# A nanobody against an OmpR/PhoB-type domain

The target was an OmpR/PhoB-type domain-containing protein from Bacillota, and the sequence used may represent just one of its domains. The binding site was largely helical, with neighboring loops and a little strand, and mixed hydrophobic side chains with charged ones.

Target sequence: MNPVEIDKHIFYDPEQKKLICDHKTIELTPYQTKILDLLVKADGHVVLRKDLMIALWQTEQYIGAGTLTTHISRLRQKLKKETGTPIICTAKGKGYYVPQTVEK

Starting nanobody: QVKLQESGGGLVQPGESLTLSCAVSVRYFSLVPLGWYRQAPGKQREMVASISTFGGTRYLDSVKGRFTVSRDNTKNTVKLQMNSLKPEDTAIYYCNALDLVRGRLEKYWGQGTQVTVSS

Residues are numbered sequentially along each chain, without an antibody numbering scheme. All structures and changes in binding described here were computed, not measured. Each design was made from, and compared with, the best one so far, called the working design.

## CDR3 and the hydrophobic patch

The first design carried glutamate in place of Leu100, a CDR3 residue that rested against the target's Leu38, Ala42 and Val47. The predicted verdict was a large loss. No reliable bound arrangement emerged, probably because a carboxylate is costly to bury against nonpolar side chains.

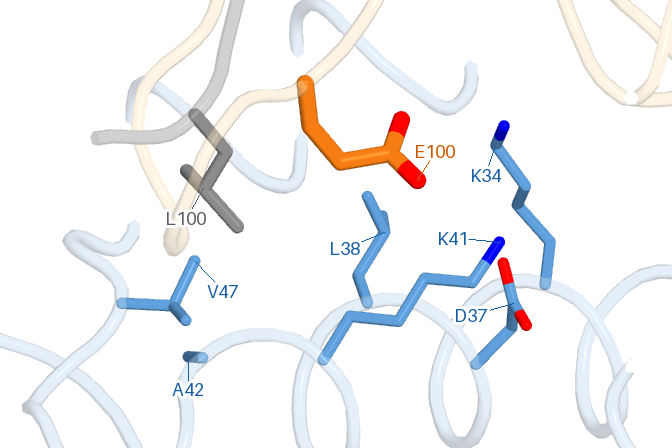
Glutamate (orange) in place of Leu100 (gray), with target residues in blue, including Leu38, Ala42 and Val47. Throughout, dashed lines are the polar contacts of just the one model drawn; the text follows the consensus of the predictions, so the two can differ.

Proline in place of Leu100 altered the same contact with that patch. The model suggested that affinity would be far lower than before, and again the nanobody could not be placed with confidence. Proline is nonpolar, but it lacks leucine's reach and restricts the backbone, and either could have mattered.

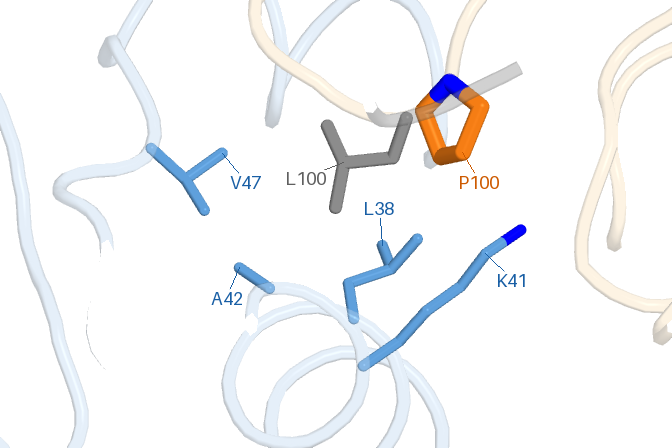
Proline in place of Leu100, overlaid on the working design's pose near target Leu38, Ala42 and Val47.

The next design had phenylalanine in place of Leu98, which only grazed target Ile54. When it was modeled, the complex was greatly destabilized and had no dependable geometry. So light a contact does not explain the loss, though the larger ring may have disturbed the conformation of CDR3.

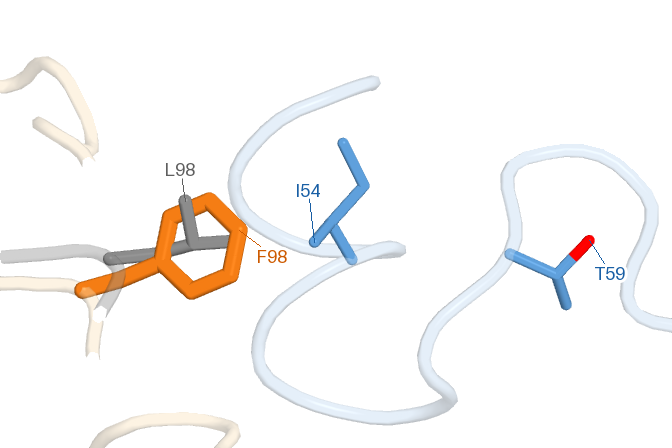
Phenylalanine in place of Leu98, with target Ile54 and Thr59.

## CDR2 and the region around target Leu56

Thr53 lay against target Lys34 and hydrogen-bonded to the backbone of target Ala55. As far as predicted binding went, isoleucine in place of Thr53 was beneficial. The new side chain gave up the hydrogen bond, kept the Lys34 contact and reached target Leu56. Isoleucine shares threonine's branched shape, and its added nonpolar surface apparently outweighed the lost hydroxyl. This became the working design.

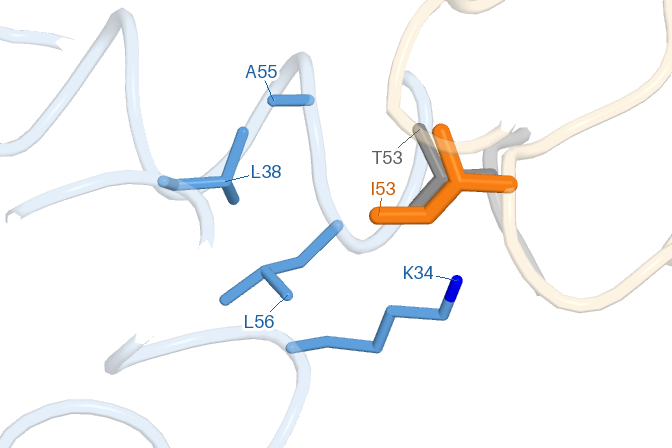
Isoleucine in place of Thr53, with target Lys34, Leu38, Ala55 and Leu56.

Leucine in place of Ser50 removed a hydroxyl that hydrogen-bonded to target Gln58. The computed result was a gain, and the mutation was kept. Leu50 lay against Gln58, while the binder's Ser52 acquired a contact with target Trp57 and its Leu105 lost one with target Ala55. Covering the glutamine may have been worth more than a hydrogen bond that water could also supply.

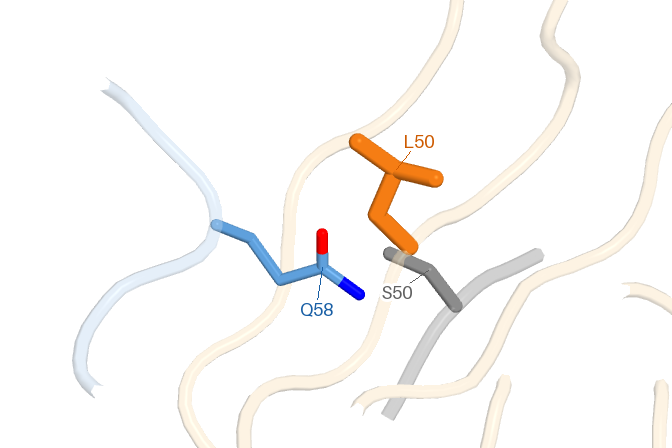
Leucine in place of Ser50, beside target Gln58.

## The edge of CDR1 and the far side of CDR3

In CDR1, valine in place of Arg27 shortened a side chain that merely brushed target Lys41. The model left affinity about where it was, and the working design stood. Valine made no lasting contact with the target, although the binder's Leu100 now met Lys41. Position 27 seemed to contribute little.

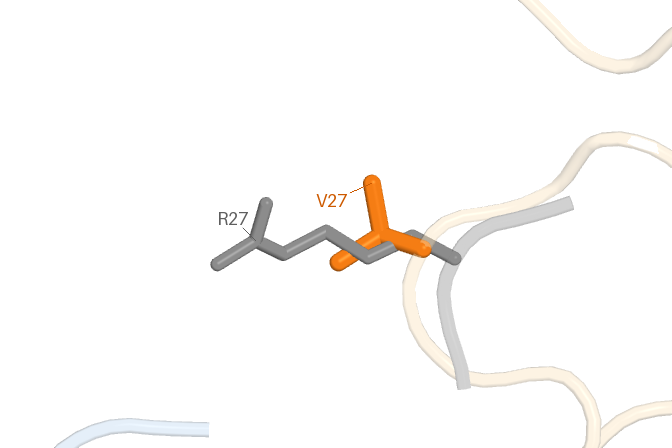
Valine in place of Arg27, with no target residue near enough to be drawn.

Leu105 of CDR3 sat against target Asp51 and Ile54. When histidine in place of Leu105 was modeled, the complex was severely destabilized, and no trustworthy binding mode was found. A flat, polar ring was probably a poor substitute for an aliphatic side chain beside Ile54.

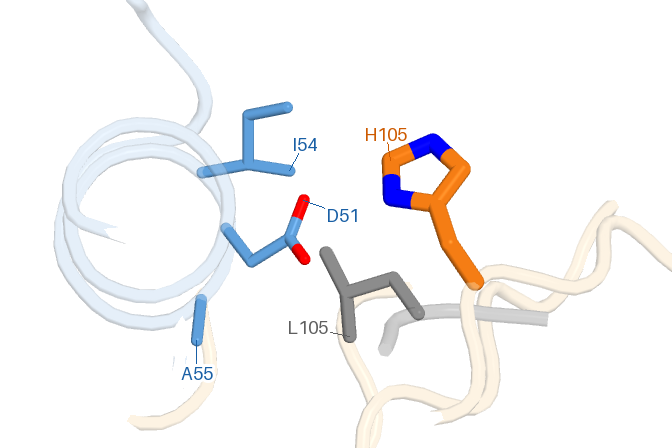
Histidine in place of Leu105, with target Asp51, Ile54 and Ala55.

Isoleucine in place of Leu105 changed only the branching of the side chain that met target Asp51 and Ile54. For predicted binding it was beneficial, and it was carried forward. Ile105 kept both contacts, added target Ala55 and made a backbone hydrogen bond to Asp51. CDR2 also adjusted: the binder's Ser52 and Arg58 gained hydrogen bonds to target Gln58, while its Ile51 lost one, and contacts with target Trp57 and Ala55 lapsed. Isoleucine likely fitted the helix surface better, though these wider changes may have contributed.

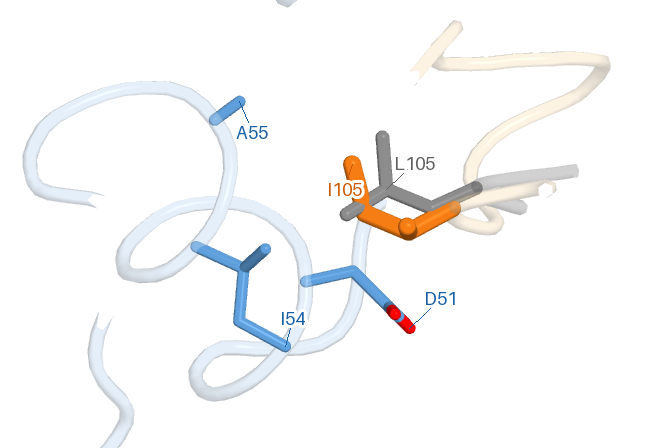
Isoleucine in place of Leu105, with target Asp51, Ile54 and Ala55.

The following design had threonine in place of Gly103, which skimmed target Ala42, Asp51 and the loop from His45 to Leu48. The prediction was a large loss. Thr103 pressed against His45, and the nanobody shifted. Its Phe54 reached target Pro30 and its Arg102 paired with target Asp43, but its Tyr28, Pro33 and Ser52 lost their interactions with target Lys41, Ala55 and Gln58, respectively. The glycine had probably allowed a close approach that left no room for a branched side chain.

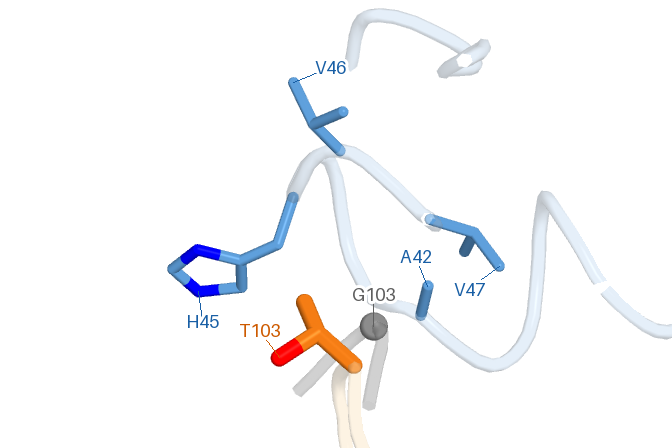
Threonine in place of Gly103, with target Ala42, His45, Val46 and Val47.

## Across the binding loops

One design combined glycine in place of Tyr28, aspartate in place of Ser30 and serine in place of Gly56. Tyr28 had lain against target Met1 and Lys41, Ser30 had been in slight contact with target Lys34, and Gly56 had no consistent partner. The model suggested higher affinity than before, and all three mutations entered the working design.

Asp30 formed salt bridges with target Lys17 and Lys34 and a backbone hydrogen bond to Lys34, despite lying near the like charge of target Asp37. Gly28 hardly reached Lys41, Ser56 stayed clear of the target, and the binder's Leu31 gained a contact with target Leu38. The salt bridges offered a plausible explanation, but no mutation was tested alone.

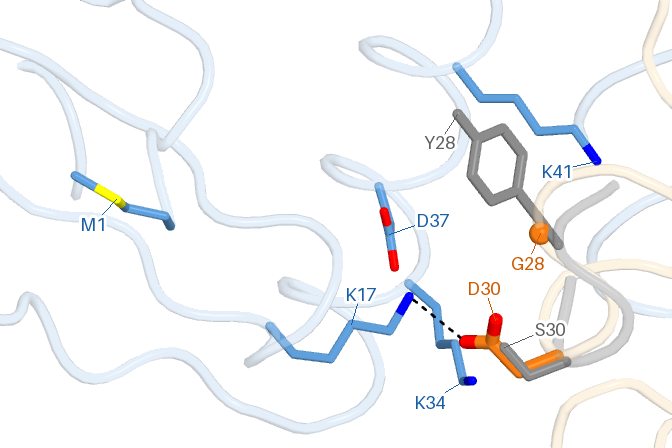
Aspartate in place of Ser30 and glycine in place of Tyr28, with target Met1, Lys17, Lys34, Asp37 and Lys41.

Three starting residues were then restored: serine in place of Asp30, threonine in place of Ile53 and leucine in place of Ile105. The outgoing residues had engaged, respectively, the target's two lysines, its Lys34 and Leu56, and its Asp51, Ile54 and Ala55. In the model, the complex was strongly destabilized.

Ser30 kept the backbone hydrogen bond but made no salt bridges. Thr53 recovered hydrogen bonding to target Ala55 but left Leu56, and Leu105 lost both Ala55 and the hydrogen bond to Asp51. The result agreed with the earlier single mutations at 53 and 105, but did not isolate the value of Asp30.

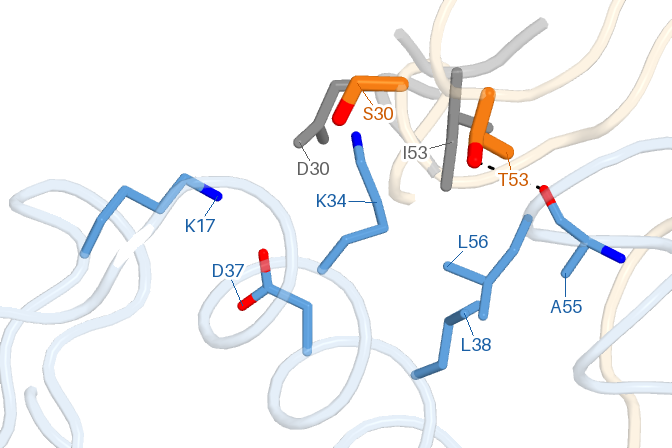
Threonine in place of Ile53 and serine in place of Asp30, with target residues including Lys17, Lys34, Ala55 and Leu56.

Another design carried leucine in place of Asp30, tyrosine in place of Phe54 and glutamate in place of Arg102. Asp30 had bridged target Lys17 and Lys34, Phe54 had rested on target Tyr31, Lys34 and Leu56, and Arg102 had lain along target His45. For predicted binding, the combination was highly detrimental. Leu30 scarcely met Lys34, Tyr54 retained only Leu56, and Glu102 still touched His45. Lost charge pairing and reduced aromatic packing could both have contributed, as could the charge reversal.

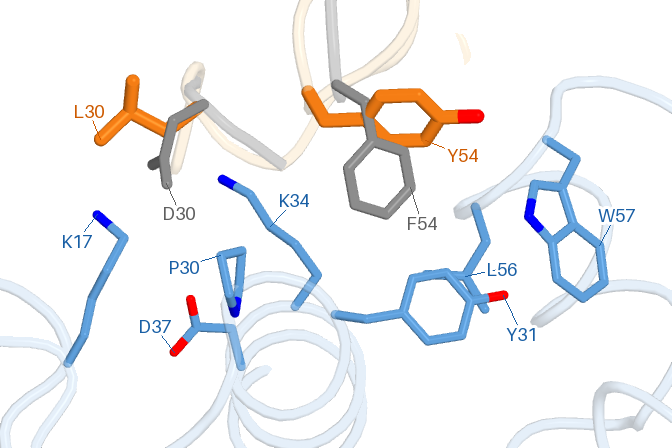
Tyrosine in place of Phe54 and leucine in place of Asp30, with target residues including Lys17, Tyr31, Lys34 and Leu56.

Methionine in place of Val32, valine in place of Ile51 and alanine in place of Leu100 were introduced together. Val32 and Ile51 had only marginal contacts, with target Lys41 and Gln58 respectively, whereas Leu100 covered target Leu38 and Val47. The computed verdict was a large loss, with no credible placement of the nanobody. Shortening Leu100 was a likely cause given the earlier results there, although the other mutations could not be excluded.

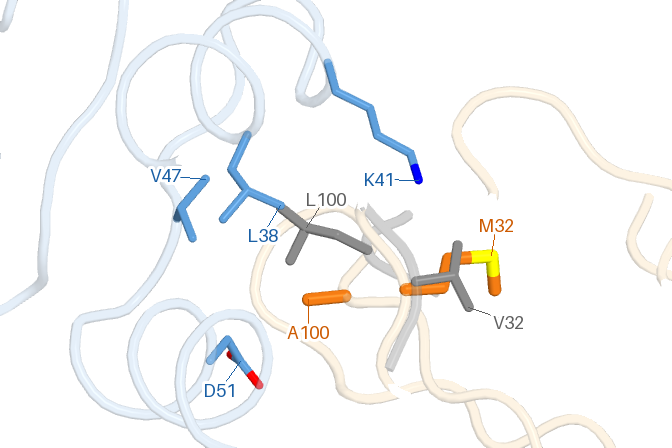
Alanine in place of Leu100 and methionine in place of Val32, overlaid on the working design's pose near target Leu38, Lys41, Val47 and Asp51.

## Beside the target's Lys41 to Ile54 segment

Serine in place of Gly103 added a small side chain where the binder passed target Ala42, His45 to Leu48 and Asp51. The model suggested lower affinity, though the drop was smaller than with threonine. Ser103 kept faint contacts with all of these but Ala42. The penalty thus grew with side-chain size, consistent with tight space or a backbone conformation best suited to glycine.

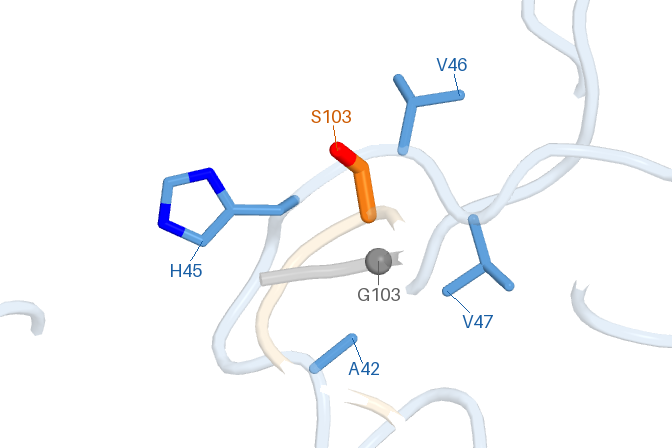
Serine in place of Gly103, with target Ala42, His45, Val46 and Val47.

In the working design, Arg27 now hydrogen-bonded to target Lys41 and formed a salt bridge with target Asp43. When lysine in place of Arg27 was modeled, the complex was essentially unaffected in stability, and arginine was retained. Lys27 only brushed Lys41, so the lost interactions were apparently worth little, perhaps because they were exposed to water.

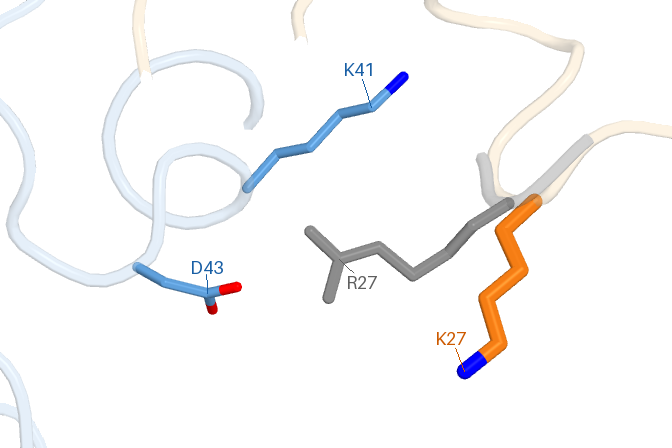
Lysine in place of Arg27, with target Lys41 and Asp43.

Lysine in place of Ile105 put a charge where the binder lay against target Asp51, Ile54 and Ala55. As far as predicted binding went, it was very detrimental. Lys105 formed a salt bridge with Asp51, but approached the like charge of target Lys50 and abandoned the nonpolar contacts. The binder's Leu100 also lost target Leu38 and Val47, and its Ser52 rearranged its contacts. One ion pair evidently could not repay the lost packing.

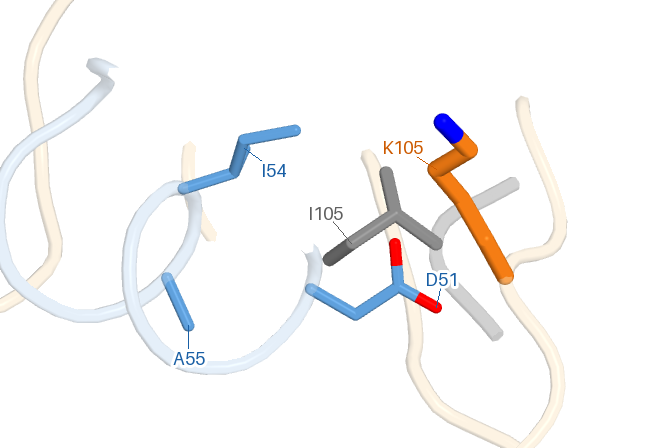
Lysine in place of Ile105, with target Asp51, Ile54 and Ala55.

Alanine in place of Arg27 removed the side chain that reached target Lys41 and Asp43. The predicted verdict was neutral, and the working design was unchanged. Ala27 made only a glancing contact with Lys41. As with valine and lysine, the arginine appeared dispensable.

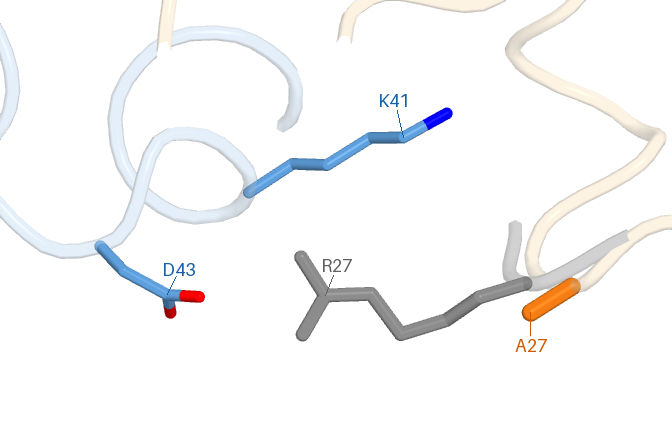
Alanine in place of Arg27, with target Lys41 and Asp43.

## The whole complex

The best design was the one that introduced Gly28, Asp30 and Ser56 on top of Leu50, Ile53 and Ile105. It was predicted to bind far better than the starting nanobody, with a confidently modeled interface.

Final nanobody: QVKLQESGGGLVQPGESLTLSCAVSVRGFDLVPLGWYRQAPGKQREMVALISIFGSTRYLDSVKGRFTVSRDNTKNTVKLQMNSLKPEDTAIYYCNALDLVRGRIEKYWGQGTQVTVSS

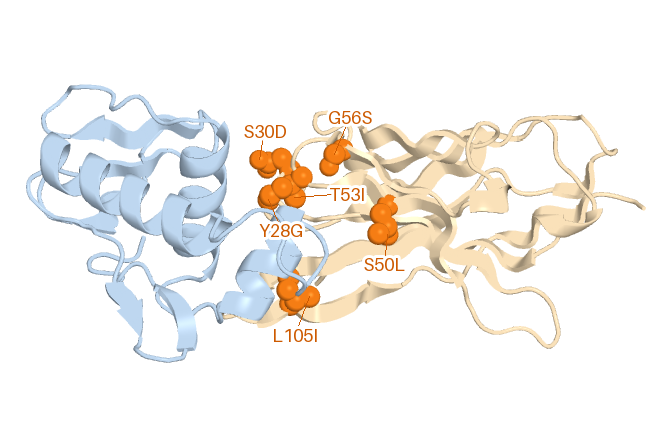
The final complex, with the target in pale blue, the binder in pale orange and side chains that differ from the start as orange spheres.

## What this target wants from a binder

The predictions favored aliphatic side chains at four binder positions: leucine at 100 against target Leu38 and Val47, isoleucine at 105 against target Ile54 and Ala55, isoleucine at 53 against target Lys34 and Leu56, and leucine at 50 against target Gln58. At 50 and 53, packing was preferred even at the cost of a hydrogen bond.

Glycine was favored at 103, beside the target's loop. Aspartate at 30, facing target Lys17 and Lys34, and phenylalanine at 54, against target Tyr31 and Leu56, also belonged to the best design, but were varied only in combinations. The binder's Leu31 and Asp99 engaged target Lys41 without being tested, while position 27 accepted every replacement tried.

The predictions argued against glutamate or proline at 100, histidine or lysine at 105, phenylalanine at 98, and even a small side chain at 103. A new salt bridge did not compensate when it came at the expense of hydrophobic packing.